# Mutating a nanobody against an Azospirillum HNH nuclease domain protein

The starting design was a 126-residue nanobody (VHH), modelled with its CDR3 loop lying along a strand of the target, an HNH nuclease domain-containing protein from Azospirillum.

Target sequence: MPVTPDDARLMDVQQGGRCFFCDGPVGAKATFDHLIPQAYGGIDDPANVVLAHRRCNQRKDDRLPTDEELDRFFALRRSSRLGVWPPLRALRDGDEGADEEERWMTVAQAMARER

Starting nanobody: EVQLVESGGGLVQPGGSLRLSCAASGFTFSSDPYIHWVRRAPGKGEELVARILPKEGITYYADSVKGRFTISADISKNTAYLQMNSLRVEDTAVYYCARGDYDVDSGYIDFTPSHWGQGTLVTVSS

Here is the predicted structure of the unmutated complex.
Amino acid sequence: MPVTPDDARLMDVQQGGRCFFCDGPVGAKATFDHLIPQAYGGIDDPANVVLAHRRCNQRKDDRLPTDEELDRFFALRRSSRLGVWPPLRALRDGDEGADEEERWMTVAQAMARER
Amino acid sequence: EVQLVESGGGLVQPGGSLRLSCAASGFTFSSDPYIHWVRRAPGKGEELVARILPKEGITYYADSVKGRFTISADISKNTAYLQMNSLRVEDTAVYYCARGDYDVDSGYIDFTPSHWGQGTLVTVSS
Repeated sequence: MPVTPDDARLMDVQQGGRCFFCDGPVGAKATFDHLIPQAYGGIDDPANVVLAHRRCNQRKDDRLPTDEELDRFFALRRSSRLGVWPPLRALRDGDEGADEEERWMTVAQAMARER
Repeated sequence: EVQLVESGGGLVQPGGSLRLSCAASGFTFSSDPYIHWVRRAPGKGEELVARILPKEGITYYADSVKGRFTISADISKNTAYLQMNSLRVEDTAVYYCARGDYDVDSGYIDFTPSHWGQGTLVTVSS
């Protein structure tokens, strides 16, 4: 389900009016960043979306979120109706020492289970 | 017609306090619009200072004012306030009250206020 105005308002409140990545205040516009990129099957749903500066979103590009970013996301969504997409939980729960290839395989397996 | 009227600006010394008011008409805060305080300093662009959802009581502050400024709203008076404490020279600006709604577009949110007041000048100087 795409982000609605009510979803965007709640995200904005949860993030304190700040960019998810740099923690700097957002101005007149904030972009939707898909934590698991849409290019790799990430869903267009609040459970996979944060608000960010356009520049910060571009700098993230098509990478997976870091462990620190996952911890931050889960903290924001604790008890939230917006939820957390299960592949993000699978990624967070993965091996500490996993390399990027292993992390992508974890995501791919979790996404297959959601189908 | 939607109107926002700011008041309370003036000259104040560093470390001092001011309280700005924003009286709204043509709409009610109970309809839960965003109410913003935005400032424009000489030679600088606009800076979102604070915003509030009056019904929800949910607030946002720019890092530059966090801990010093407090936004609030009185729904019964249809009025928003900005309490400015520990004022600094760099807080010198024209302060605008503005109403905005969330406008979700493909891939982003636009917070740009739809209606603006006339502004009230705050000068912080020795």

Numbering is sequential along each chain and follows no antibody scheme. All structures and binding effects here were computed, and none was tested experimentally.

In CDR3, Gly107, Ile109 and Phe111 made backbone-to-backbone hydrogen bonds with target Phe32, Ala30 and Ala28, respectively. At the neighbouring target helix, binder Asp32 in CDR1 formed a salt bridge with Arg9, while binder Tyr34 and Tyr102 hydrogen-bonded to Asp12. CDR2 rested Ile58 against target Val13 and Tyr60 against target Pro25. Each round mutated the incumbent, the best design so far, and was judged against it.

## Round 1

Mutating tyrosine 34 to tryptophan was predicted to be damaging. The tyrosine had hydrogen-bonded to target Asp12, and the variant could not be placed reliably on the target. Tryptophan is bulkier and has no hydroxyl, so it may have been unable to reproduce that bond.

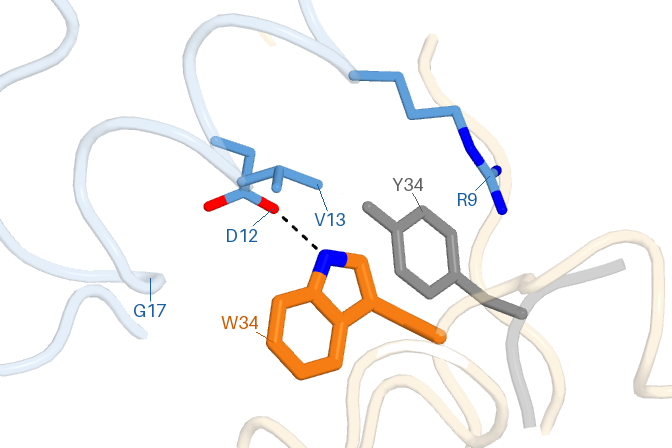
Tyrosine 34 (old side chain, gray) to tryptophan (new, orange), with target Arg9, Asp12, Val13 and Gly17 in blue. The close-ups each come from a single predicted structure, whose polar contacts are dashed; the discussion ignores those that don't recur across predictions.

## Round 2

Changing phenylalanine 111 to histidine lowered predicted affinity. The phenyl ring had lain against target Ala28, Lys29 and Ala30, a patch that probably suited a smaller, polar ring less well. The variant's binding position was uncertain.

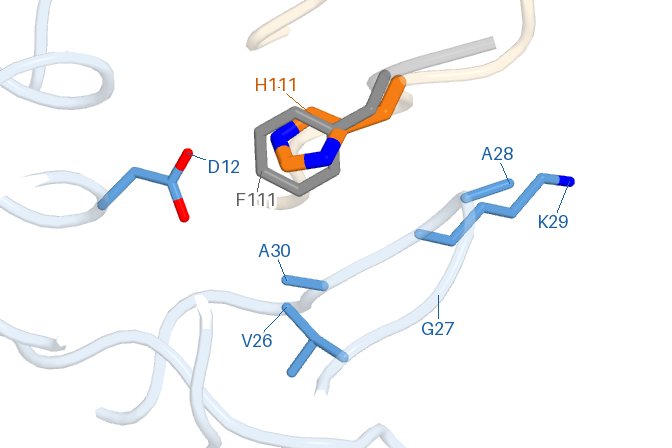
Phenylalanine 111 to histidine, with target Asp12 and Val26 through Ala30.

## Round 3

Valine 104 to arginine, together with phenylalanine 111 to tryptophan, was predicted to impair binding. The valine had made nonpolar contact with target Pro5 and Phe32. Either a charge there or a larger ring beside the target strand could have been responsible, but no dependable complex emerged.

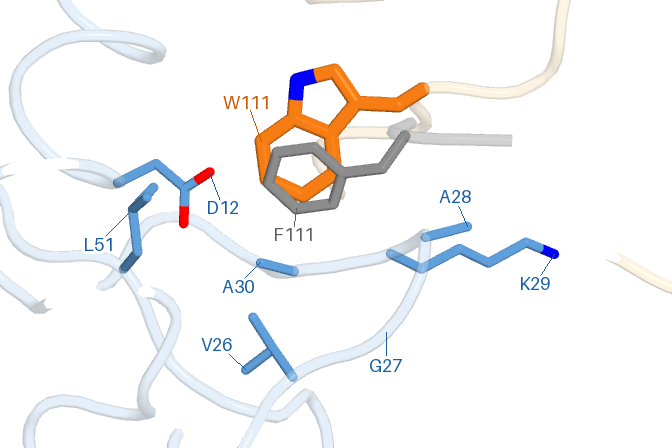
Phenylalanine 111 to tryptophan, with target Asp12, Val26 through Ala30, and Leu51.

## Round 4

With arginine 51 mutated to glutamate, predicted affinity was lower. This CDR2 arginine had no consistent target partner and the variant had no clear placement, so contacts did not explain the result.

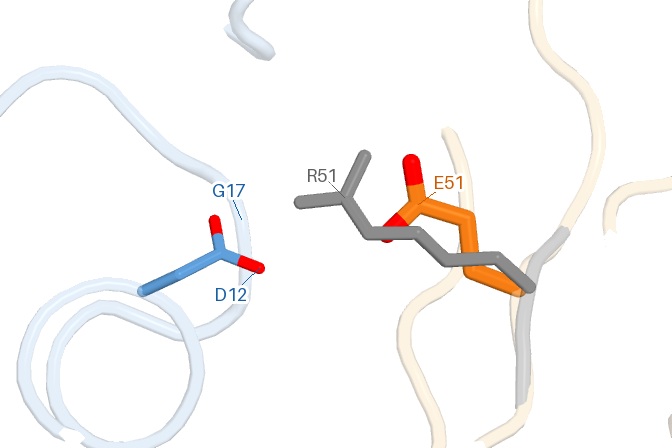
Arginine 51 to glutamate, overlaid on the earlier design's pose, with target Asp12 and Gly17.

## Round 5

Threonine 112 to glycine was predicted to be advantageous, and the variant became the incumbent. Both residues only grazed target Ala28, but binder Ile109 gained packing against target Ala30. Glycine's backbone freedom may have let CDR3 settle closer to the strand.

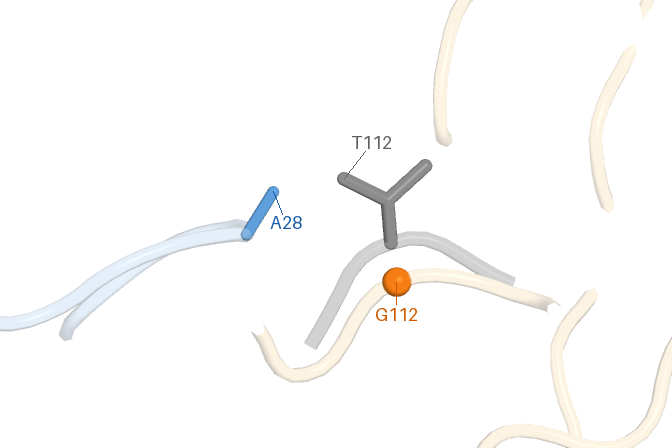
Threonine 112 to glycine, with target Ala28.

## Round 6

Aspartate 105 to serine was predicted to be tolerated, with no clear gain, and was not kept. Either side chain merely brushed target Phe32, suggesting that this CDR3 charge mattered little.

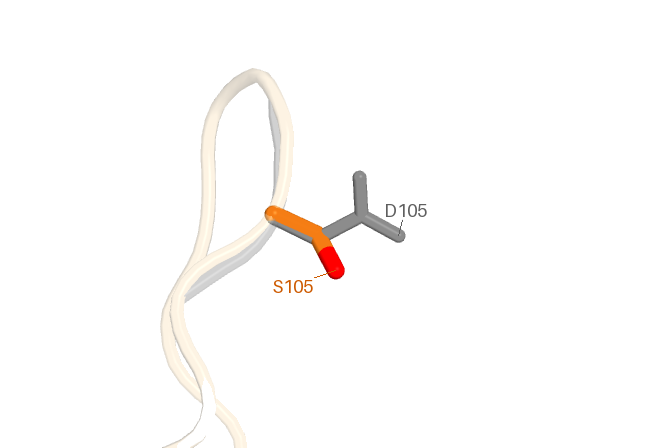
Aspartate 105 to serine, with no target residue near enough to draw.

## Round 7

Predicted affinity was much lower after mutating arginine 51 to threonine. In the incumbent, the arginine now hydrogen-bonded to the backbone of target Val26 and Gly27. Threonine may have been too short to reach them, although the variant gave no trustworthy arrangement to inspect.

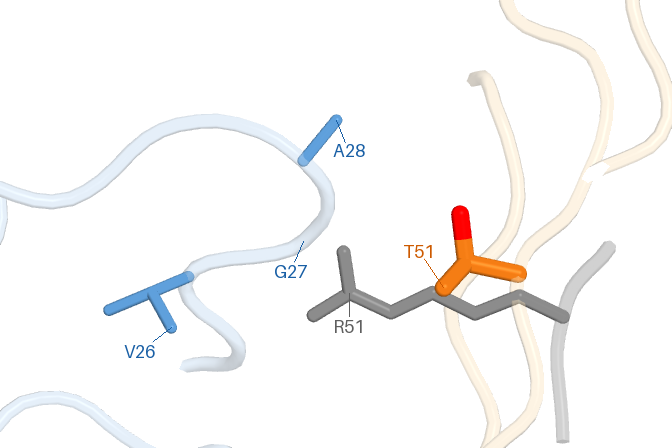
Arginine 51 to threonine, with target Val26, Gly27 and Ala28.

## Round 8

Phenylalanine 111 to tyrosine was predicted to be severely damaging. The phenyl ring had nestled among target Asp12, Val26, Ala28, Lys29 and Ala30, whereas the variant found no convincing fit. That space plausibly lacked room for an added hydroxyl.

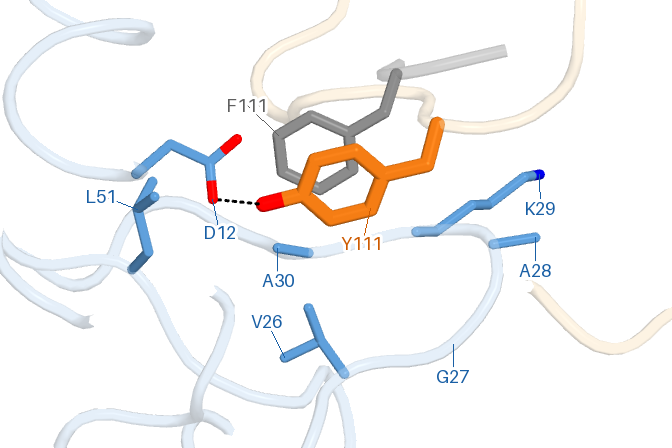
Phenylalanine 111 to tyrosine, with target Asp12, Val26 through Ala30, and Leu51.

## Round 9

Tyrosine 102 to proline was predicted to improve binding greatly and was carried forward. The tyrosine had contacted target Pro5, Ala8 and Arg9 and hydrogen-bonded to Asp12, while proline only skimmed Pro5. Binder Asp32 gained a backbone hydrogen bond to target Arg9, and binder Phe111 lost packing with target Lys29 and Ala30. These contacts alone did not account for the gain; proline may have stiffened CDR3 in a favorable shape.

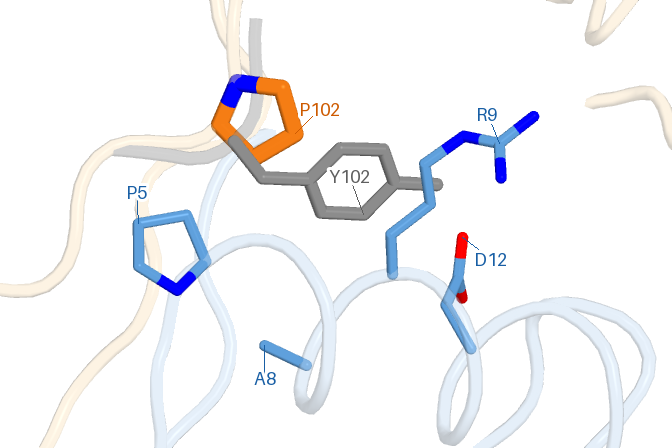
Tyrosine 102 to proline, with target Pro5, Ala8, Arg9 and Asp12.

## Round 10

Mutating glycine 112 to valine lowered predicted affinity. The light touch on target Ala28 disappeared, and binder Asp32 stopped packing against target Arg9, although binder Ile109 reached target Leu51. Valine branches near the backbone, as threonine does, so both may have constrained the loop.

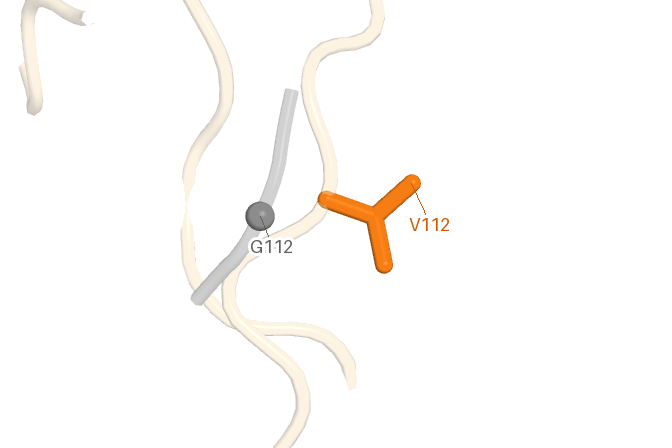
Glycine 112 to valine, with no target residue near enough to draw.

## Round 11

Proline 102 to tyrosine, combined with aspartate 103 to tyrosine, was predicted to impair binding sharply. Tyr102 again met target Pro5 and Arg9 and hydrogen-bonded to Asp12, while position 103 had no lasting contact before or after. Binder Phe111 regained target Ala30, but binder Asp32 lost packing with target Arg9. Removing the proline was the likely cause given round 9, though this pair did not isolate it.

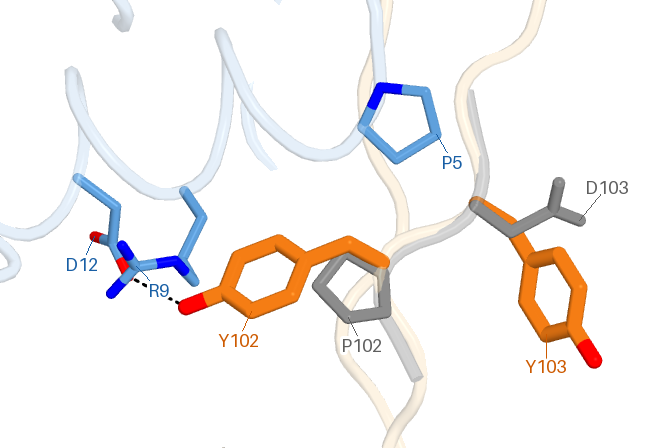
Proline 102 and aspartate 103 each to tyrosine, with target Pro5, Arg9 and Asp12.

## Round 12

Tyrosine 108 to glycine left predicted affinity about the same, so the incumbent stayed. The ring's packing against target Lys29 and Thr31 gave way to faint contact with Ala30 through Phe32, and binder Phe111 picked up target Lys29. The ring therefore appeared dispensable.

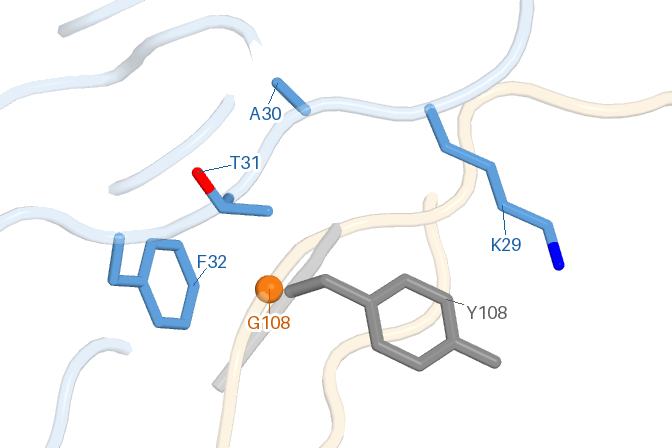
Tyrosine 108 to glycine, with target Lys29 through Phe32.

## Round 13

Pairing leucine 53 to phenylalanine with tyrosine 108 to arginine made predicted affinity much lower. In CDR2, Phe53 pressed against target Arg9 and Val13, which leucine had only brushed. Binder Arg51 gained a salt bridge with target Asp12, and binder Pro102 packed against target Pro5 and Arg9. However, the new Arg108 sat near target Arg54, and binder Asp32 lost its salt bridge to target Arg9. Charge repulsion was a plausible cause, but neither mutation was tried alone.

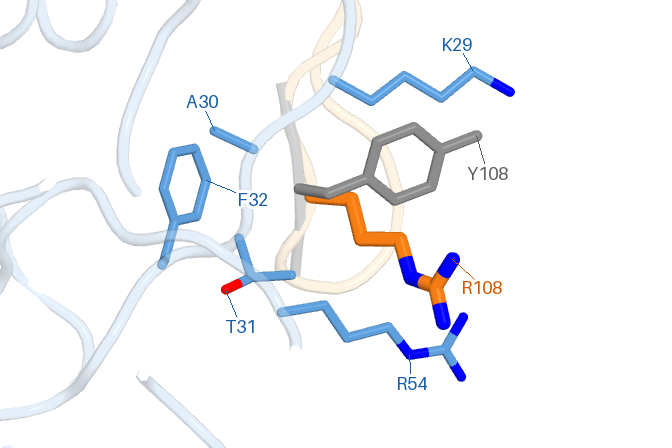
Tyrosine 108 to arginine, with target Lys29 through Phe32 and Arg54.

## Round 14

Aspartate 110 to threonine was predicted to be damaging. Aspartate had rested against target Lys29, whereas threonine made only glancing contact with it and Ala28. Losing a negative charge beside the lysine probably contributed.

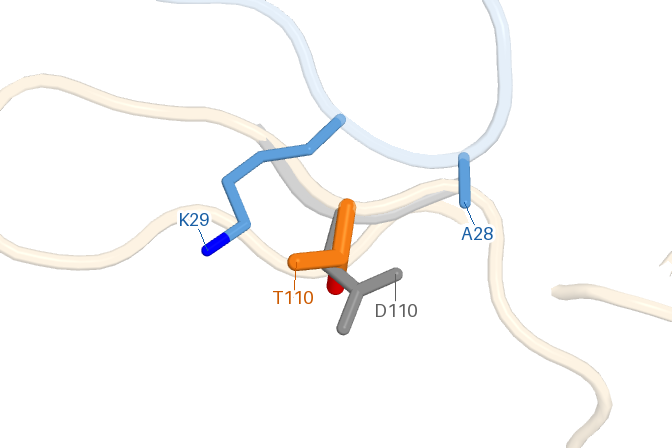
Aspartate 110 to threonine, with target Ala28 and Lys29.

## Round 15

Changing tyrosine 108 to proline was predicted to impair binding severely. Packing with target Lys29 and Thr31 was replaced by slight contact with Ala30 and Arg54. Although binder Ile109 gained target Thr31, binder Gly107 lost its backbone bond to target Phe32, and binder Asp32 lost its backbone bond and packing with target Arg9. Since glycine had been tolerated here, proline probably distorted the strand pairing.

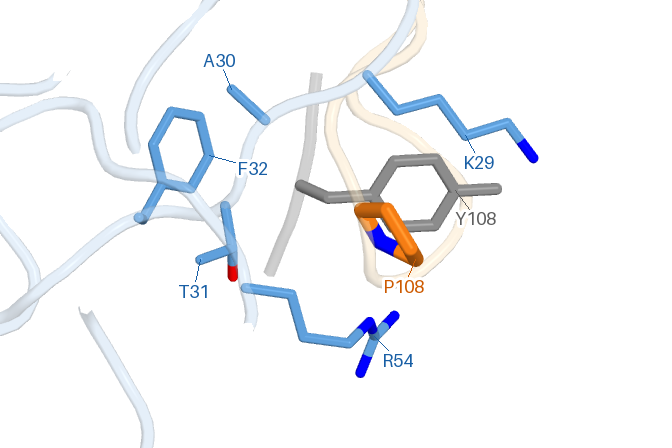
Tyrosine 108 to proline, with target Lys29 through Phe32 and Arg54.

## Round 16

Arginine 51 to glutamine, together with aspartate 103 to tyrosine, gave higher predicted affinity, and both were kept. Glutamine retained the hydrogen bond to the backbone of target Gly27 but not Val26. Position 103 still had no regular target partner, and binder Phe111 gained packing against target Ala8. Neither mutation could be credited separately.

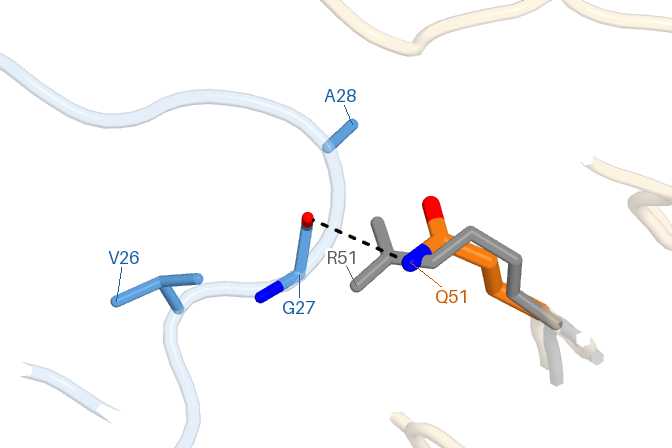
Arginine 51 to glutamine, with target Val26, Gly27 and Ala28.

## The final design and what the predictions favor

The round 16 design was the best overall, with much higher predicted affinity than the start and a confidently modelled interface. Its new residues were Gln51, Pro102, Tyr103 and Gly112.

Final nanobody: EVQLVESGGGLVQPGGSLRLSCAASGFTFSSDPYIHWVRRAPGKGEELVAQILPKEGITYYADSVKGRFTISADISKNTAYLQMNSLRVEDTAVYYCARGDPYVDSGYIDFGPSHWGQGTLVTVSS

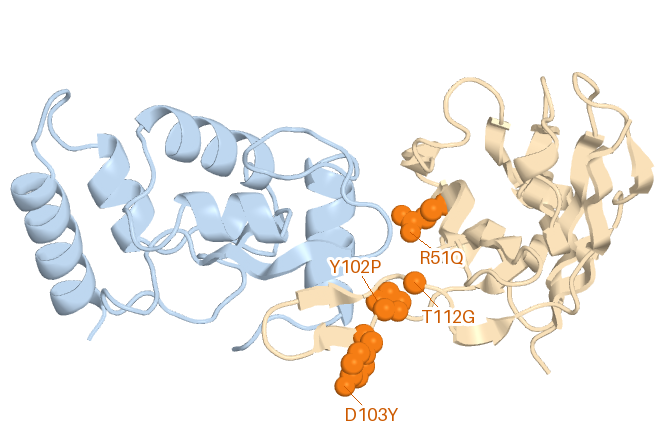
The final complex, with the target pale blue, the binder pale orange and side chains that differ from the start as orange spheres.

The predictions favored a CDR3 that paired its backbone with target Phe32, Ala30 and Ala28 through Gly107, Ile109 and Phe111, supported by nonpolar packing from Val104, Ile109 and Phe111. Proline at binder position 102 and glycine at 112 were preferred despite little contact, probably for loop shape. The models also favored binder Tyr34 for bonding to target Asp12, an acidic residue at 110 beside target Lys29, and apparently a long hydrogen-bond donor at 51 to reach target Gly27. Binder Asp32, Ile58 and Tyr60 contacted target Arg9, Val13 and Pro25, respectively, but were never varied.

On the binder, serine at 105 and glycine at 108 were predicted to be tolerated. The predictions argued against larger or more polar rings at 111, tryptophan at 34, glutamate or threonine at 51, branched residues at 112, proline at 108 and, less certainly, a positive charge facing target Arg54.